Substitutions in a minibinder against 14 kDa phosphohistidine phosphatase

The target was 14 kDa phosphohistidine phosphatase.

Target sequence: MAVADLALIPDVDIDSDGVFKYVLIRVHSAPRSGAPAAESKEIVRGYKWAEYHADIYDKVSGDMQKQGCDCECLGGGRISHQSQDKKIHVYGYSMAYGPAQHAISTEKIKAKYPDYEVTWANDGY

Starting binder sequence: VSAATRARLRRDVPDLYRVLRRKNRAQQEAILRRVMRMVPPDELRVVVRFLEERLRAKRDYALLALFQRVVRDHQ

This is the structural model for those sequences.
């Protein structure tokens, strides 16, 4: 009975500075079909290297699977990260995965960047 | 649509295809029907054209036939 420790997985990992794609991912500490005590949390991942939302999800879900976690993509969008101004804006959608619940993403981001102005909108792309 | 919007859509369609190619037929259909509902009406004709172009270029004729059915049903 090995349950992955979700606390060891950062809630937010996003690049600094620029506009880049992001995905909101639900991570399960065990395969969804199996564990009665399985836990889950949502994580935010966004990277400048990613040409596609699928690239981010594939990389992150692969890493999570190696740690015994299962994932589902809850949608995506874009992040504008302006570190000099301490501003982050979360917006848009993924055509492939649909729109993420940006309010959830924003709450996670605020916890990591408590001195930032973090805003979101469903439009803009 | 504007040139900026057209450029954005040309990037989004390959993203969509990368997901679709990994799914079974029922999942592909569900995703495609969501796209038809989600995409603003003024952009939809462009998305349909770009996705059909890509499916033909990839020779994915089964998915093309499915998509064409989805488009017909949406009207």
């Amino acid at each position: 009975m090995a349950v992955a420790d979700l606390a060891l997985i950062p809630d937010v990992d996003i690049d600094s500075d620029g506009v880049f794609k992001y995905v909101l991912i639900r991570v399960h500490s065990a395969p969804r079909s199996g564990a009665p005590a399985a836990e889950s949390k949502e994580i935010v991942r966004g990277y400048k290297w990613a040409e596609y939302h699928a690239d981010i999800y594939d990389k992150v879900s692969g890493d999570m699977q190696k740690q015994g976690c299962d994932c589902e993509c809850l949608g995506g969008g874009r992040i504008s990260h302006q570190s000099q101004d301490k501003k982050i804006h979360v917006y848009g959608y993924s055509m492939a995965y649909g729109p993420a619940q940006h309010a959830i993403s924003t709450e996670k981001i605020k916890a990591k960047y408590p001195d930032y102005e973090v805003t979101w909108a469903n439009d803009g792309y | 649509v504007s040139a900026a919007t057209r450029a954005r859509l040309r990037r989004d369609v390959p993203d969509l295809y990368r997901v679709l190619r990994r799914k079974n037929r029922a999942q592909q259909e569900a995703i495609l029907r969501r796209v038809m509902r989600m995409v603003p009406p003024d952009e939809l004709r462009v998305v349909v054209r770009f996705l059909e172009e890509r499916l033909r270029a990839k020779r994915d004729y089964a998915l093309l036939a499915l998509f064409q059915r989805v488009v017909r049903d949406h009207q």

All structures and effects on binding were computed rather than measured, with each outcome judged from a predicted interface.

(1) In terms of predicted binding, R18→H left the binder about on par with the starting design. In helix 1 of the binder, R18 had rested against target Y52 and formed a salt bridge with target D55. Histidine, shorter and mostly uncharged, kept the contact with Y52 but lost the salt bridge, which therefore seemed to contribute little. The substitution was not kept.

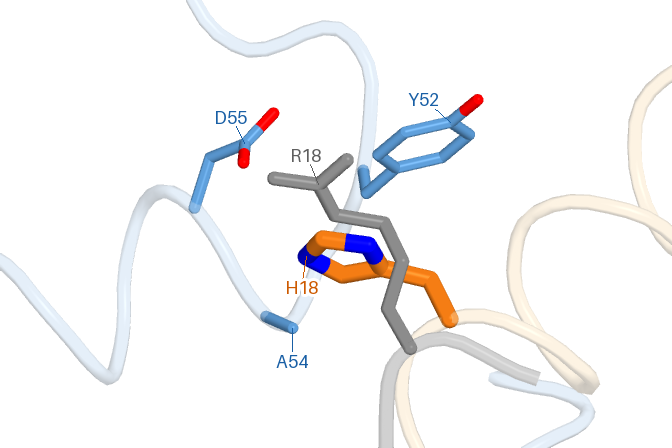
R18→H beside target Y52, A54 and D55, with the old side chain in gray, the new one in orange and target residues in blue. Only one of the repeated predictions is pictured each time, with dashes for its possible hydrogen bonds; a bond that most other predictions lack is treated as absent in the text.

(2) Modelling R34→E suggested poorer binding than that of the starting design. From helix 2, binder R34 had hydrogen-bonded to the backbone of target A96 and lain against target Y97. The variant could not be placed reliably on the target, so its contacts were unknown. A glutamate side chain is shorter and cannot normally donate a hydrogen bond to a backbone carbonyl, which may explain the decline. R34 was retained.

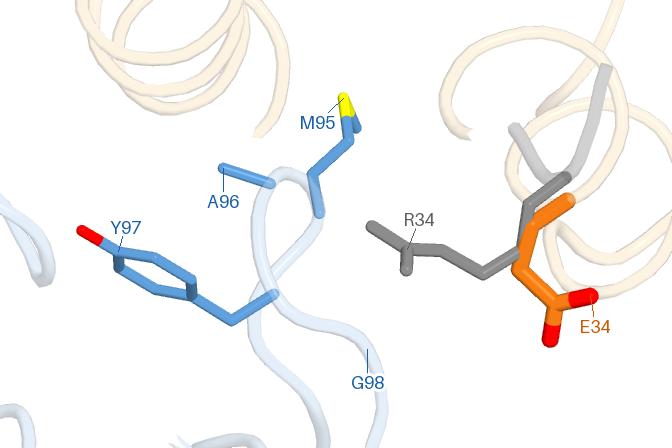
R34→E with target M95, A96, Y97 and G98.

(3) The P40→A variant, built from the starting design, was predicted to be neither appreciably stronger nor weaker. This binder loop proline had only grazed target Y93, and alanine made no lasting contact. Neither that marginal contact nor the rigidity of the proline ring appeared important, and the starting design stood.

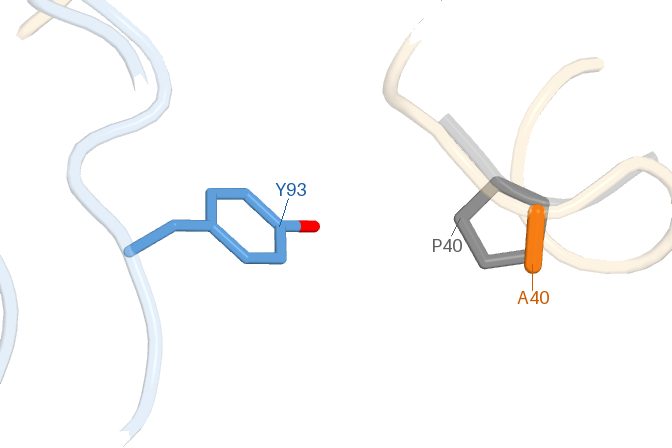
P40→A near target Y93.

(4) For computed binding, D60→N was essentially inconsequential and was not adopted. Position 60 lay in a binder loop, where neither aspartate nor asparagine engaged the target consistently. Removing the negative charge there presumably left the interface undisturbed.

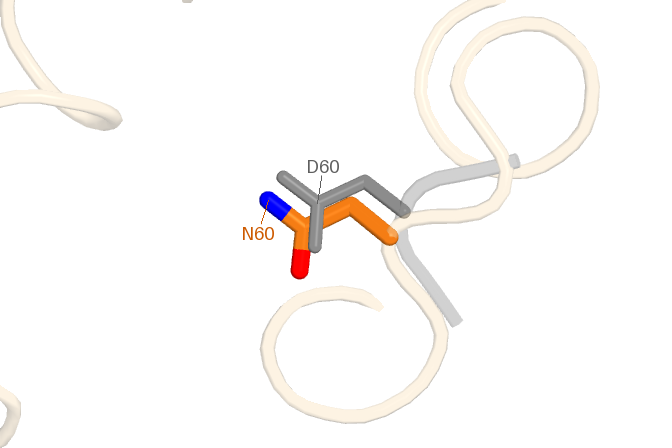
D60→N, with no target residue close enough to be drawn.

(5) In terms of predicted binding, V19→I made the binder inferior to the starting design. Binder V19, in helix 1, had fitted against target A96 and Y97, whereas the variant yielded no dependable binding arrangement. Isoleucine is similarly hydrophobic and branched but one carbon larger, so the site may have had little room to spare. Valine stayed.

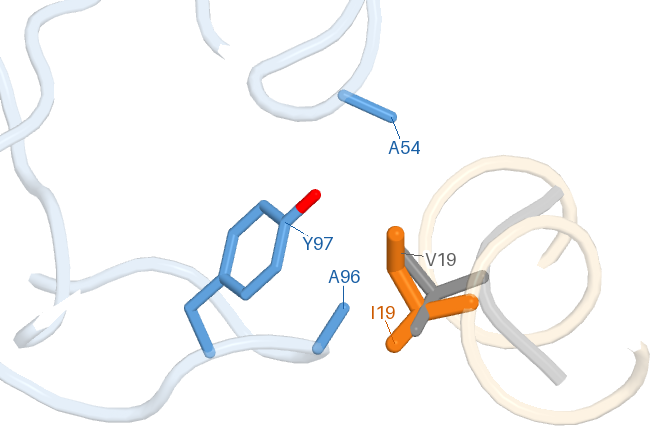
V19→I with target A54, A96 and Y97.

(6) Evaluation of P14→H suggested far better binding than that of the starting design. Both residues, in binder helix 1, lay against target Y52. Nearby, binder D15 gained contact with target A96 and lost its salt bridge to target K21, while binder R18 lost contact with Y52. The histidine ring may have been a better partner for the tyrosine, and removing proline may have let the helix settle more favorably, although the contacts alone did not explain the size of the gain. This variant became the best design so far.

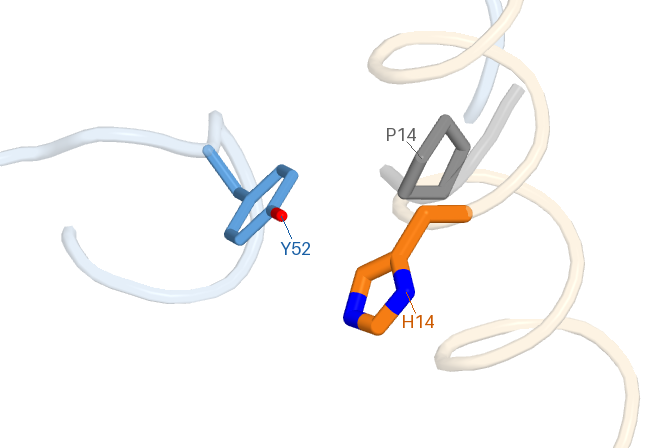
P14→H beside target Y52.

(7) The R22→N variant was built from the best design so far, now carrying H14, and was expected to bind about equally well. Binder R22, in helix 1, had formed a salt bridge with target D58; the shorter, neutral asparagine held no stable contact. Elsewhere, binder R34 gained a hydrogen bond to the backbone of target M95. The salt bridge was either of little value or offset by that gain. The substitution was not kept.

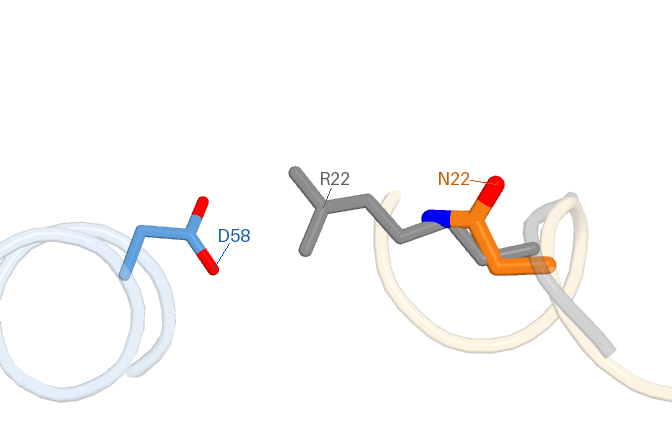
R22→N near target D58.

(8) For predicted binding, R11→G made little difference. In binder helix 1, R11 had only brushed target E51 and Y52, and glycine remained in faint contact with Y52. That the whole side chain could be removed suggested a peripheral position. The best design so far was unchanged.

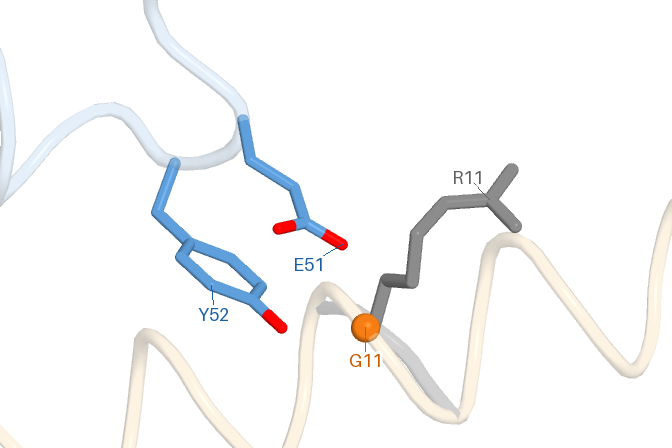
R11→G with target E51 and Y52.

(9) In terms of modelled binding, D15→E made the binder superior to the best design so far. Binder D15, in helix 1, had sat against target Y52, H53 and A96 and hydrogen-bonded to the backbone of target H53 and A54. Glutamate preserved these interactions and also packed against A54. Its extra methylene probably filled the site more fully while still presenting a carboxylate to the backbone amides at the start of a target helix, a setting that generally favors negative charge. E15 was carried forward with H14.

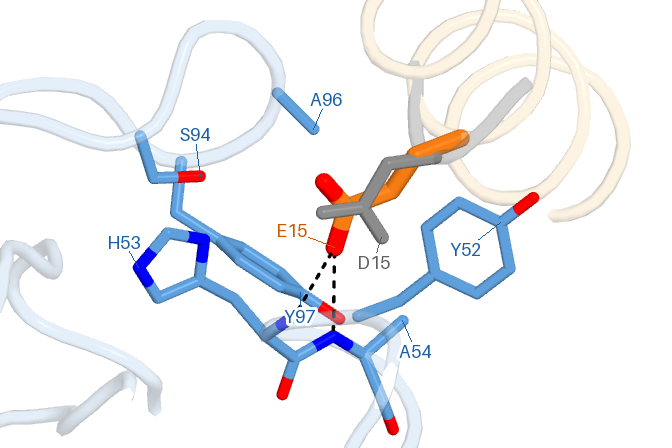
D15→E among target Y52, H53, A54, S94, A96 and Y97.

(10) Modelling Q68→E suggested essentially unchanged binding. Neither side chain at this position in binder helix 4 made persistent contact with the target. A hydrogen bond from binder R34 to the backbone of target M95 appeared again, without an evident benefit, and the substitution was set aside.

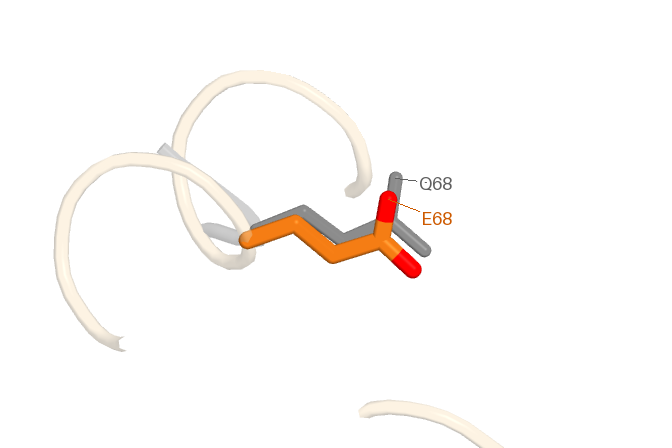
Q68→E, with no target residue near enough to be shown.

(11) The V39→Y variant was built from the best design so far and was predicted to be the stronger binder. In a binder loop, V39 had scarcely reached target M95, whereas tyrosine packed against both target Y93 and M95. Binder R8 gained a hydrogen bond to Y93, binder R34 gained one to the M95 backbone, and binder V13 came into contact with M95 as binder M38 lost it. The larger aromatic side chain probably covered this largely hydrophobic patch better, though the surrounding adjustments may also have helped. Y39 joined H14 and E15 in the best design so far.

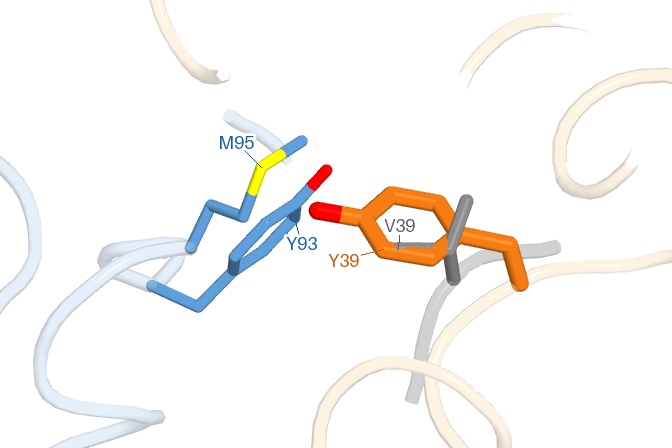
V39→Y beside target Y93 and M95.

(12) For computed binding, E15→V was severely harmful. Binder E15 had nestled among target Y52, H53, A54 and A96, hydrogen-bonding to the backbone of H53 and A54, and with valine no trustworthy complex was obtained. A short, nonpolar side chain cannot accept those hydrogen bonds, and their loss was a likely cause. E15 was retained.

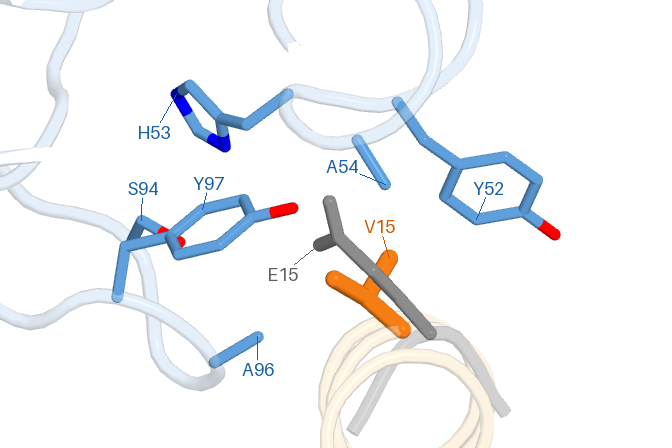
E15→V laid onto the earlier design's pose, with target Y52, H53, A54 and A96.

(13) In terms of predicted binding, D12→S left the binder roughly level with the best design so far. Aspartate and serine both touched target M95 from binder helix 1, so this contact apparently needed no charge. The hydrogen bond from binder R8 to target Y93 disappeared at no clear cost, suggesting that it was not central to the earlier gain from Y39. The substitution was not adopted.

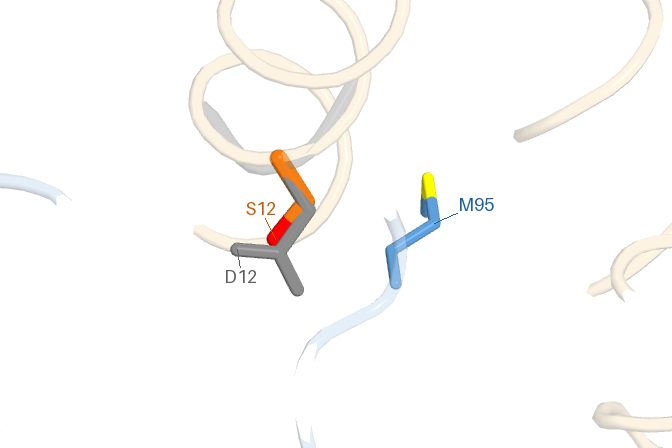
D12→S beside target M95.

(14) Assessment of N24→S suggested much the same binding as before. Both small polar residues occupied a binder loop without sustained contact with the target, so there was no evident interaction to lose or gain. The best design so far kept N24.

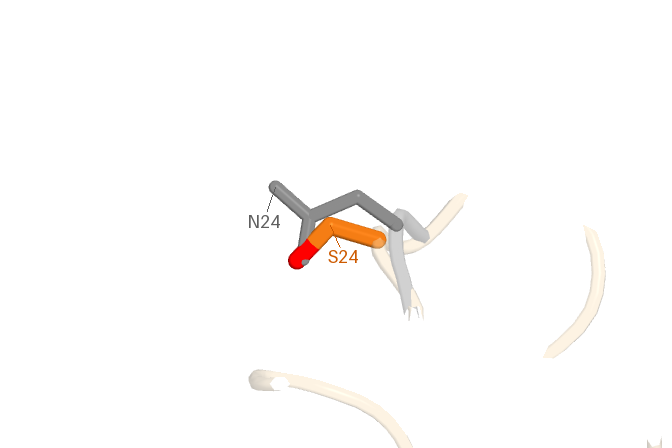
N24→S, with no target residue close enough to appear.

(15) The E15→W variant, built from the best design so far, was predicted to be by far the weaker binder and was discarded. Its position on the target could not be determined with confidence. The bulky indole probably fitted poorly where glutamate had lain among target Y52, H53, A54 and A96, and it could not replace the carboxylate as an acceptor for the backbone amides. A large hydrophobic residue thus appeared no more suitable here than a small one.

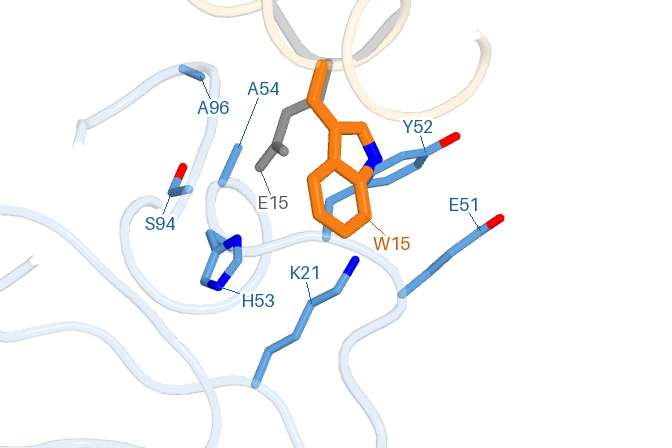
E15→W laid onto the earlier design's pose, with target K21, Y52, H53, A54 and A96.

(16) For modelled binding, L16→G was highly detrimental. In binder helix 1, L16 had packed against target M95 and A96, which glycine hardly reached. Binder E15 also lost its packing against target A54 and A96, and binder R18 its contact with A54. Leucine seemed both to supply hydrophobic contact and to keep its neighbors seated, and the flexibility of glycine may have loosened the helix as well. L16 stayed.

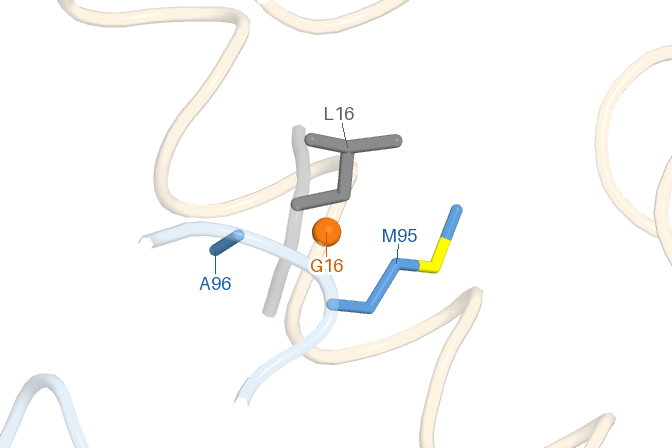
L16→G with target M95 and A96.

(17) In terms of expected binding, K58→H left the binder comparable to the best design so far. Neither lysine nor histidine at this site in binder helix 3 met the target with any regularity, which probably explained why the change in charge and shape was tolerated. It was not carried forward.

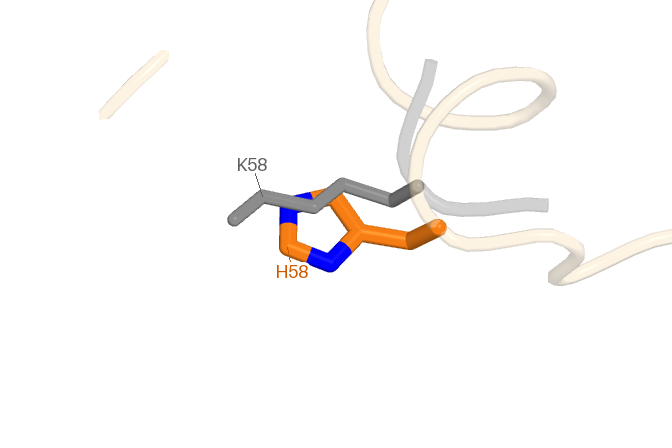
K58→H, with no target residue near enough to be drawn.

(18) Modelling E15→K suggested far poorer binding than that of the best design so far. No reliable bound arrangement emerged. Lysine is long and flexible like glutamate, but its positively charged amine cannot accept hydrogen bonds from the backbone of target H53 and A54. Together with the aspartate, valine and tryptophan results, this implied that binder position 15 needed a carboxylate, and that reach alone was insufficient. E15 was retained.

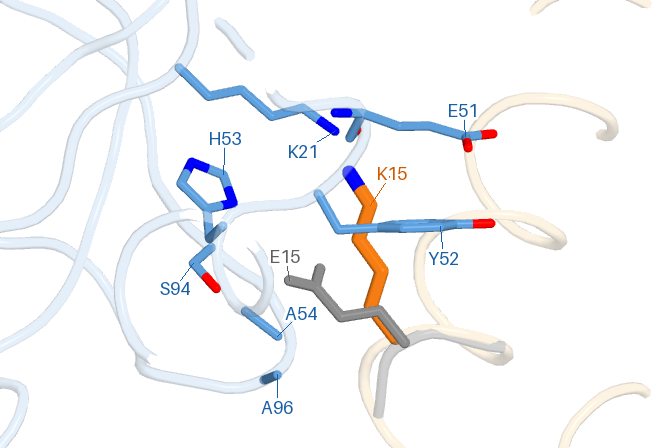
E15→K laid onto the earlier design's pose, with target K21, Y52, H53, A54 and A96.

The best design overall carried P14→H/D15→E/V39→Y. It was predicted to bind far better than the starting design, and its interface was modelled with confidence.

Final binder sequence: VSAATRARLRRDVHELYRVLRRKNRAQQEAILRRVMRMYPPDELRVVVRFLEERLRAKRDYALLALFQRVVRDHQ

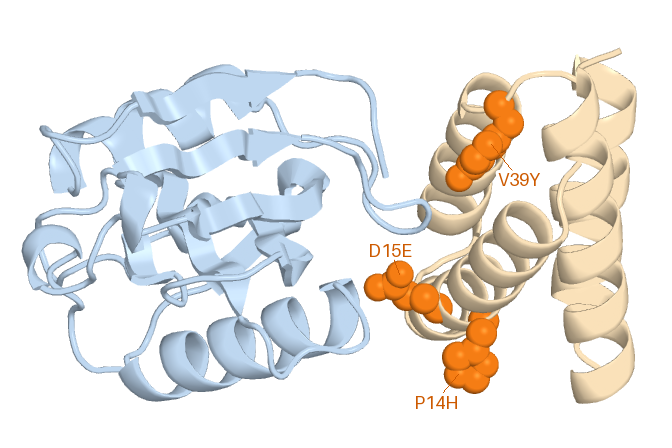
The whole final complex, with the target in pale blue, the binder in pale orange and the side chains that differ from the start as orange spheres.

The predictions favored a binder that engaged two neighboring parts of the target. At target Y52, H53 and A54, they favored an acidic side chain at binder position 15 that could hydrogen-bond to the backbone, with glutamate preferred to aspartate. Beside it, histidine at binder position 14 was strongly preferred to proline against target Y52. At the target loop from Y93 to G98, they favored hydrophobic packing centered on M95 and A96, supplied by leucine at binder position 16, a compact valine at 19 and an aromatic tyrosine at 39. A long hydrogen-bond donor, arginine, suited binder position 34 facing that loop's backbone. Binder R8, V13, V35, M38 and V47 also contacted the loop, but were never varied.

The changes to avoid, by these predictions, were a hydrophobic or positively charged residue at binder position 15, removal of the side chain at 16, even the modest enlargement to isoleucine at 19, and charge reversal at 34. By contrast, the salt bridges from binder R18 and R22 to target D55 and D58 could each be lost with little effect in the designs where they were tested, and substitutions away from the interface brought no clear gain. Overall, the predictions favored a well-seated carboxylate at binder position 15, supported by closely fitted aromatic and aliphatic side chains against target Y52, Y93, M95 and A96.